Designing a minibinder for an acyl carrier protein

The target was acyl carrier protein from Anaplasmataceae.

Target sequence: MEGDEARMGANGLSPNGGSSSANVSEDVRATVLEAVVDCLKLKDEQKQSLSGTTNLAKDFNLDSLDFVDLIMSLEERFSIEISDEEAQKLETIDDICKYIEGKSGAA

Starting binder sequence: SNPAEAARMSLEEQLREVDRIAERHIAKARSPEDMYREMLEAALAVKRRFRLVSRRRRKRLFKHLKRRFQEALDALEAAQ

The predicted pose of the binder on its target:
């Protein structure tokens, strides 16, 4: 399967629900949410309050070790490497999703 | 480099390396806020050193690191 690099257009700004190249973003988001739920052992009510703007450290009192464990889980699930400087910038679920989307194109 | 060497270590050797990393960072902390910052730096150092280690082994190493930092926090607060 070749030729996938041609889809890197700037079409990721379509928030409508039916038609866009944003389906990859939604798959990334689902995987990120699974990793967060699994690593932090979130209860059902916490899962329902998750959003792209959820701040992992502040909203869940995430300690540094849980945060780094989450980073390593994301690295495994997406087969990427996240540097220390990059990891420290990932504060929200949106931050993580955007980083992974950018990384998958750069790899 | 070092990550490949660390992945070949036994669990006992890996835990000693985690202790070394923890001790260096704990020694820099003079307050609970310092300890929290040093815990992050130590966690990142462990991640770098052991990035080629299995997820199950990583979780065990991180649990060990957390215990060491909790002990250090308790000792710091007891000395207040």
């Amino acid at each position: 399967m070749e030729g996938d690099e041609a889809r890197m257009g700037a079409n990721g700004l379509s928030p409508n629900g039916g038609s866009s190249s944003a389906n990859v973003s939604e798959d990334v988001r689902a995987t990120v949410l699974e990793a967060v739920v699994d690593c932090l052992k979130l209860k059902d009510e916490q899962k329902q309050s998750l959003s792209g703007t959820t701040n992992l450290a502040k909203d869940f009192n995430l300690d540094s070790l849980d945060f780094v464990d989450l980073i390593m889980s994301l690295e495994e699930r997406f087969s990427i490497e996240i540097s220390d400087e990059e990891a420290q910038k990932l504060e929200t679920i949106d931050d993580i999703c955007k980083y992974i989307e950018g990384k998958s194109g750069a790899a | 480099s070092n990550p490949a060497e660390a992945a070949r270590m036994s669990l006992e050797e890996q835990l000693r390396e985690v202790d070394r990393i923890a001790e260096r960072h704990i020694a820099k902390a003079r307050s609970p806020e310092d300890m929290y910052r040093e815990m992050l730096e130590a966690a990142l150092a462990v991640k770098r050193r052991f990035r080629l280690v299995s997820r199950r082994r990583r979780k065990r190493l991180f649990k060990h690191l957390k215990r060491r930092f909790q002990e250090a926090l308790d000792a710091l607060e007891a000395a207040q």

The complexes described here were modeled by computer, so every structure and binding outcome is a prediction and not a measurement.

1. With R48H+L65D, predicted affinity fell sharply, and the starting design was kept. Binder R48, on helix 3, had formed a salt bridge with target D84, while binder L65, on helix 4, had rested against the target's own L65. The mutant could not be placed reliably. Losing a charge pair and putting an acid against a leucine could both be costly, but their effects could not be separated.

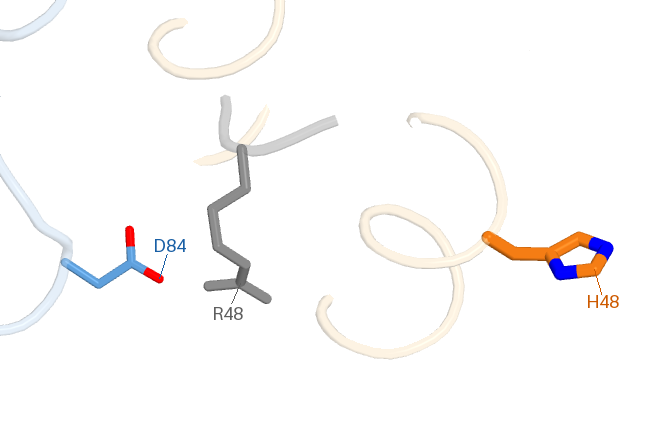
R48H near target D84, with the mutant laid onto the earlier pose; the old side chain is gray, the new one orange and target residues blue. Only one of the repeated predictions is pictured each time, with dashes for its possible hydrogen bonds; the description keeps to bonds found in a majority of the models.

2. A43P lowered predicted affinity and was set aside. Binder A43 had lain against target V68, and the mutant had no dependable modeled pose. Proline lacks the backbone NH that a helix uses for hydrogen bonding, so it may have distorted helix 3 where it met the target.

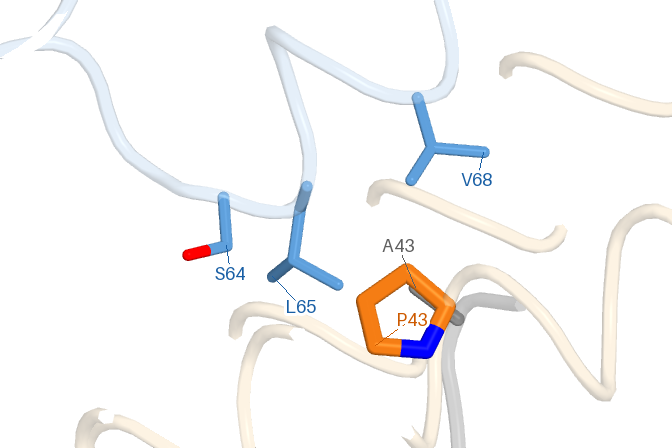
A43P beside target S64, L65 and V68.

3. Predicted affinity was lower for F62W, so the phenylalanine stayed. From helix 4, binder F62 had contacted target V68, D69 and M72. The model gave no trustworthy arrangement for the mutant, but the larger tryptophan ring may have been hard to fit against this stretch of target helix.

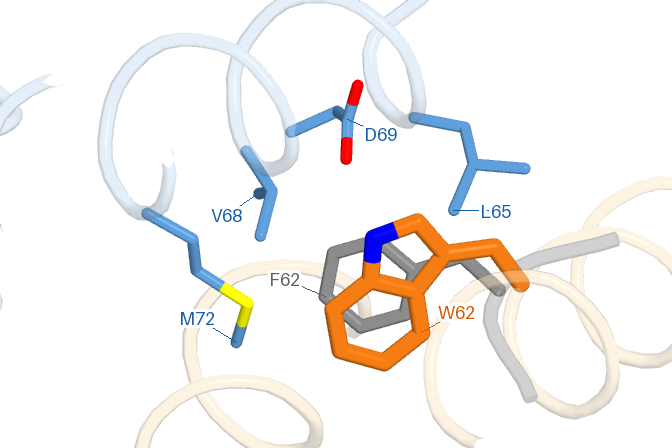
F62W with target L65, V68, D69 and M72.

4. M39I left predicted affinity about the same and was not carried forward. Isoleucine at this helix 3 position lay against target L65, as methionine had, so one hydrophobic side chain apparently stood in for another. Elsewhere, binder R55 lost its salt bridge to target E76 at no evident net cost.

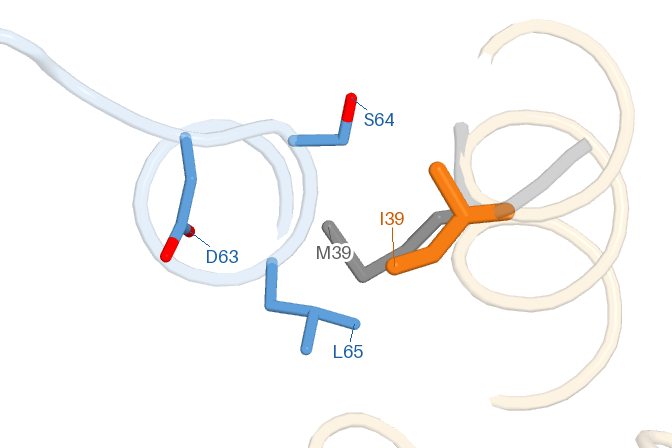
M39I near target D63, S64 and L65.

5. For L44I, predicted affinity fell, and the starting design remained the best design so far. Binder L44, on helix 3, had touched target V68, D84 and Q88; with isoleucine, the pose was uncertain. The two residues are the same size, but isoleucine branches next to the backbone, which suggested that shape mattered here.

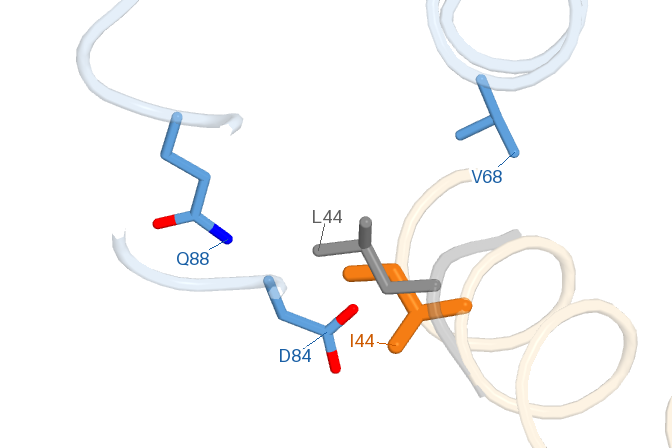
L44I among target V68, D84 and Q88.

6. M39E+L65I raised predicted affinity and became the best design so far. Binder M39 had packed against target L65, whereas E39 only grazed target S64 and L65. Binder I65 preserved the hydrophobic contact with target L65. On helix 4, R58 gained a salt bridge to target D69, and R55 lost one to target E76. These contacts did not clearly explain the gain, and neither edit could be credited alone.

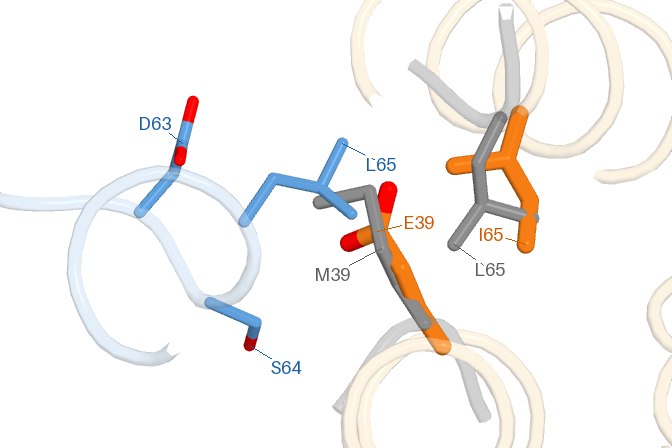
M39E+L65I near target D63, S64 and L65.

7. Predicted affinity rose with E41R+R48W, and both helix 3 edits were carried forward. Binder E41 had scarcely reached target Q88, but R41 lay against it. W48 gave up the arginine's salt bridge to target D84 and spread over target E81, I82, S83 and D84, a mostly loop surface that may suit a broad, flat ring. The pose also shifted: binder E39 now hydrogen-bonded to target S64 and binder L40 met target F67, while the binder lost contacts from A43 to target V68 and from R58 to target D69. The gain belonged to the pair.

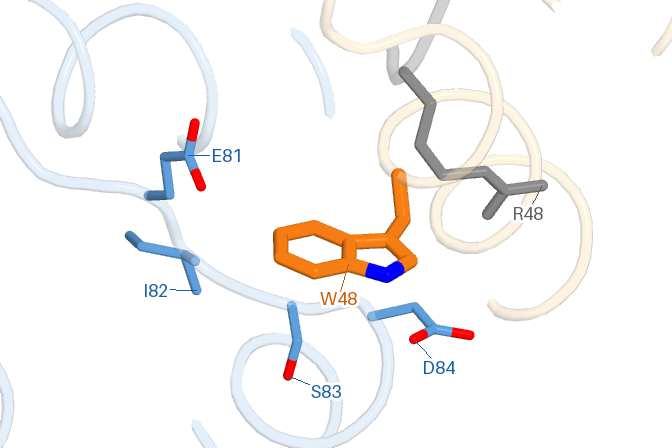
R48W with target E81, I82, S83 and D84.

8. L40H had higher predicted affinity and took over as the best design so far. Binder L40, on helix 3, had contacted target S64 and F67. Histidine kept those contacts, reached target D63 and formed a hydrogen bond to the backbone of target L62. Its compact polar ring probably suited this junction of loop and helix because it could both pack and hydrogen-bond.

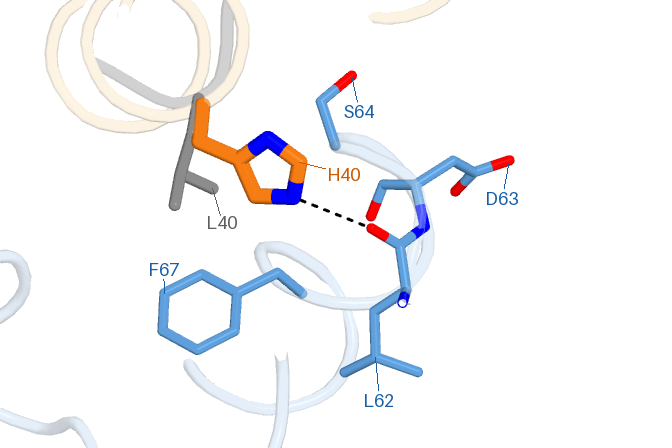
L40H with target L62, D63, S64 and F67.

9. With H40Y, predicted affinity fell, and histidine was retained. Tyrosine lay against target S64, F67 and V68 but lost the contact with D63 and the bond to the L62 backbone. Binder L44 moved from target F67 toward V68, and binder E39 came close to the like-charged target D63. An aromatic ring alone seemed insufficient; histidine's size and the placement of its nitrogens probably mattered.

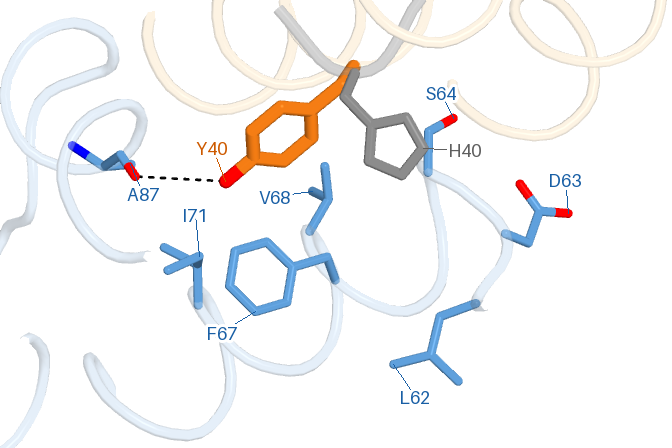
H40Y with nearby target residues, including L62, D63, S64, F67 and V68.

10. F62L raised predicted affinity, giving a new best design so far. In the current pose, binder F62 had touched target L65, V68 and M72; leucine kept L65 and V68 and let go of M72. The contacts alone did not explain the improvement. Taken with the decline for F62W, it suggested that this hydrophobic patch accommodated a smaller aliphatic side chain more easily than a bulky ring.

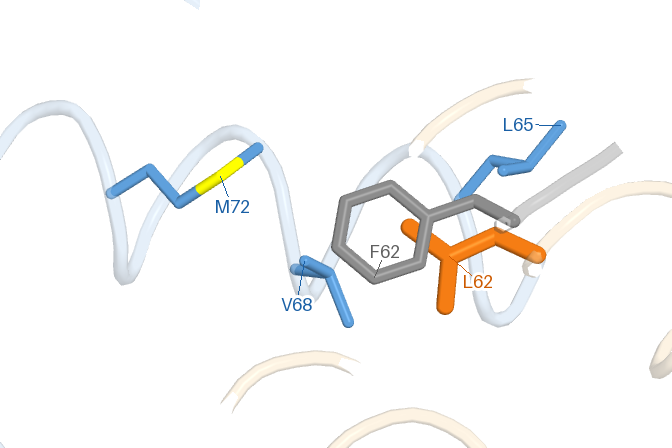
F62L against target L65, V68 and M72.

11. Predicted affinity was much lower for K66F, which was discarded. Binder K66, on helix 4, had lain along target D63 and L65 and formed a salt bridge with D63. Phenylalanine merely brushed D63. Hydrogen bonds from binder Y36 to the backbone of target A57 and L62 disappeared, as did the one from binder E39 to target S64. The charge pair may have helped to position this whole end of the interface.

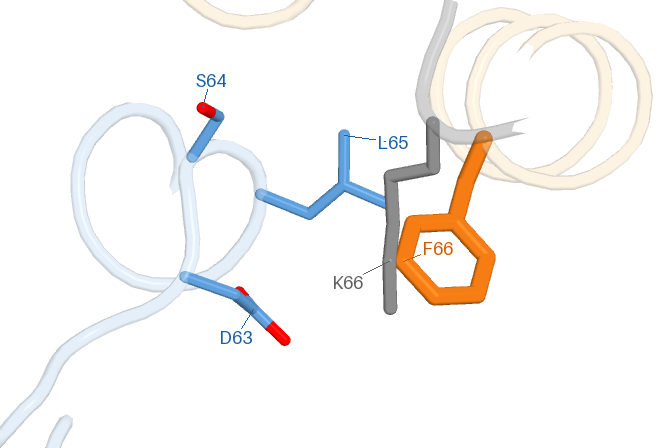
K66F beside target D63, S64 and L65.

12. A43M lowered predicted affinity, so alanine stayed. Binder A43 had only lightly touched target S64 and V68, while methionine pressed against target S64 and L65. That added packing came with the loss of both Y36 hydrogen bonds to the target backbone and the bond from binder E39 to target S64. The longer side chain may have wedged helix 3 away from these partners.

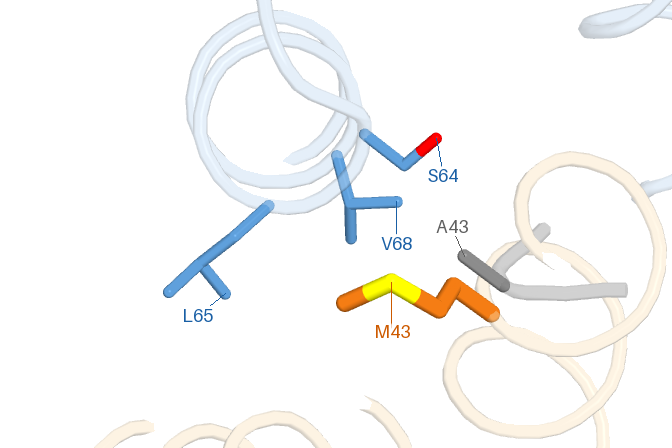
A43M near target S64, L65 and V68.

13. With L44F, predicted affinity dropped steeply, and the edit was not kept. Binder L44 had sat among target F67, D84, A87 and Q88. Phenylalanine reached target V68 and I71 but left Q88, and binder Y36 and H40 lost their hydrogen bonds to the target backbone. The ring probably fitted only by displacing helix 3, at a cost its new hydrophobic contacts did not repay.

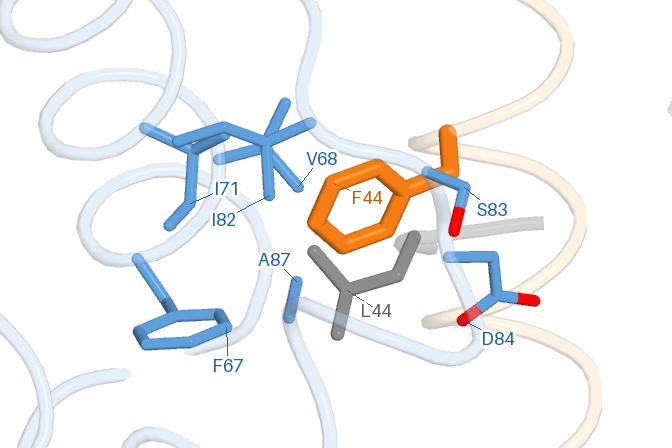
L44F among target residues including F67, V68, I71, D84 and A87.

14. E39L gave lower predicted affinity and was dropped. Binder E39 had both packed against and hydrogen-bonded to target S64, which leucine hardly reached. Binder H40 bonded to S64 in place of the target L62 backbone, and binder Y36 lost its bonds to target A57 and L62. Although isoleucine had matched methionine in the starting pose, the shifted pose seemed to favor a carboxylate facing the serine.

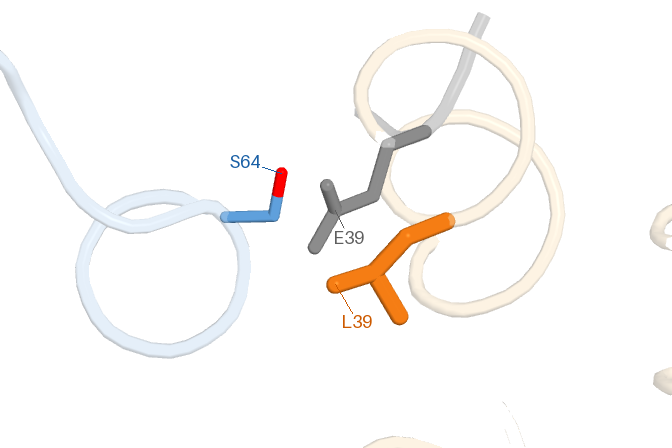
E39L beside target S64.

15. Predicted affinity fell a long way with E39H+R41L, leaving the best design so far unchanged. Binder H39 still touched target S64 and binder L41 still touched target Q88, but the hydrogen bonds that E39 and R41 had made to those residues were gone. Binder H40 again switched from the target L62 backbone to S64. Packing apparently could not replace the polar contacts, though the share due to each edit was unknown.

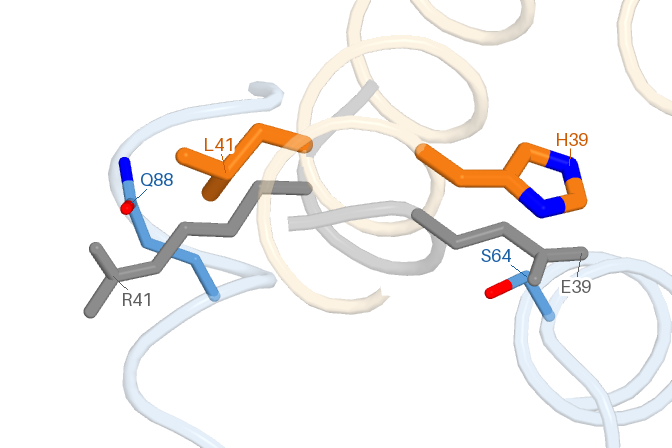
E39H+R41L with target S64 and Q88.

16. E39M, which restored the starting residue, made predicted affinity much lower and was not adopted. Methionine only skimmed target S64 and made no hydrogen bond to it. As with leucine, binder Y36 and H40 lost their bonds to the target backbone. This single edit supported the value of glutamate in the current design, perhaps as part of a network of interdependent hydrogen bonds.

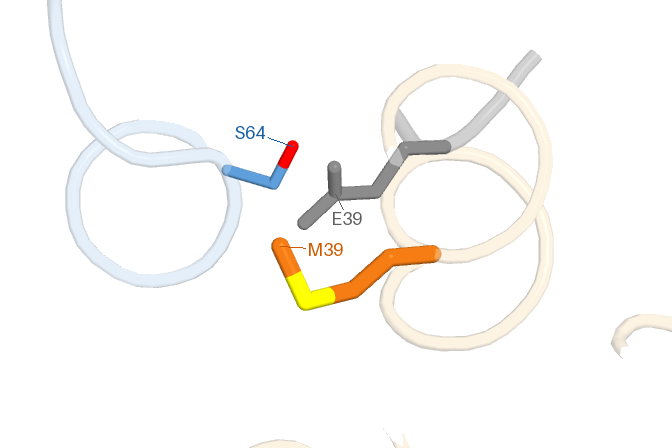
E39M beside target S64.

17. For L44A+A45L, predicted affinity fell heavily, and neither edit was kept. Binder L44 had filled the space between target F67, D84, A87 and Q88, whereas its neighbor A45 had made only glancing contact with D84. No reliable pose emerged. Moving the bulk one step along helix 3 turns it by about 100 degrees and may have left that space empty, though neither edit was tested alone.

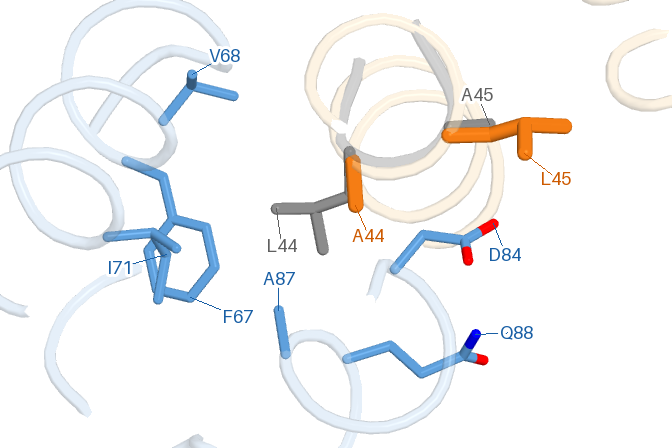
L44A+A45L laid onto the earlier pose, near target F67, V68, I71, D84, A87 and Q88.

18. A43V+L44M had far lower predicted affinity and was also set aside. Binder A43 had sat just within reach of target S64 and V68, next to the well-packed L44. The mutant's placement was too uncertain to assign contacts. Valine adds bulk and favors helices less than alanine, while methionine is more flexible than leucine; either or both could have spoiled the fit.

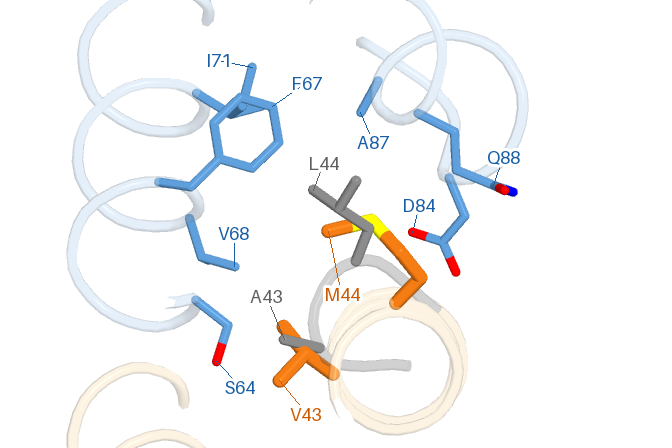
A43V+L44M with target residues including S64, F67, V68, D84 and Q88.

19. With L44V, predicted affinity fell sharply, so leucine was retained. The model could not settle where the mutant sat. Valine is shorter than leucine and may have failed to span target F67, D84, A87 and Q88. Together with the isoleucine and phenylalanine results, this pointed to a site selective for both size and shape.

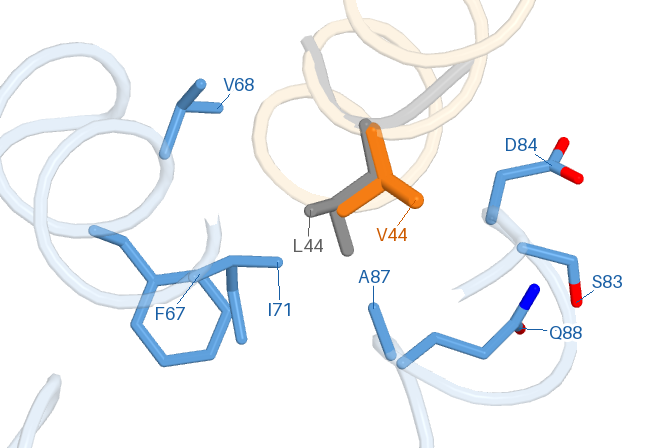
L44V laid onto the earlier pose, near target residues including F67, D84, A87 and Q88.

The best design overall was mutant 10, carrying M39E+L40H+E41R+R48W+F62L+L65I. Its predicted affinity was much higher than that of the starting design, and its interface was modeled with confidence.

Final binder sequence: SNPAEAARMSLEEQLREVDRIAERHIAKARSPEDMYREEHRAALAVKWRFRLVSRRRRKRLLKHIKRRFQEALDALEAAQ

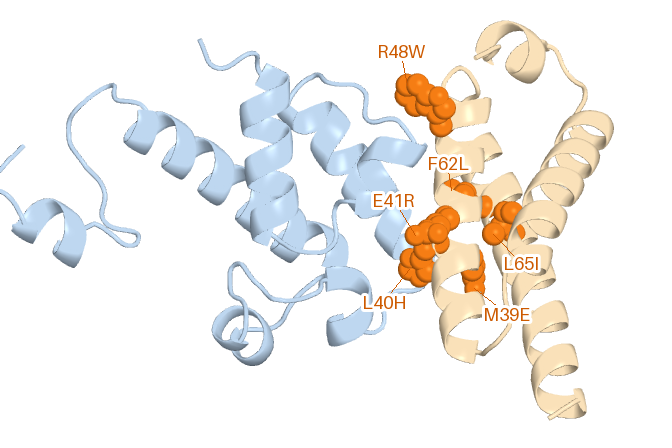
The final complex, with the target in pale blue, the binder in pale orange and side chains that differ from the start as orange spheres.

On binder helix 3, the predictions favored precisely placed polar groups around a close-fitting leucine. Position 39 did best with a glutamate bonded to target S64, and position 40 with a histidine bonded to the target L62 backbone. Alanine was preferred at 43, and leucine at 44 against target F67, D84, A87 and Q88. Arginine at 41, bonded to target Q88, and tryptophan at 48, covering target E81 to D84, were favored as a pair.

On helix 4, the predictions favored leucine at 62 against target L65 and V68, and lysine at 66 opposite target D63. Three binder residues also carried the modeled interface but were never edited. Y36 bonded to the backbone of target A57 and L62, and R55 paired with target E76. K47 lay along target V68, I71 and M72 while pairing with E75 and bonding to the I82 backbone.

The predictions argued against proline or added bulk at 43, any of the tested replacements for L44, large rings at 62, and hydrophobic substitutes for E39 or K66 in the final pose. Above all, they disfavored extra packing that came at the expense of the hydrogen bonds to target A57, L62 and S64.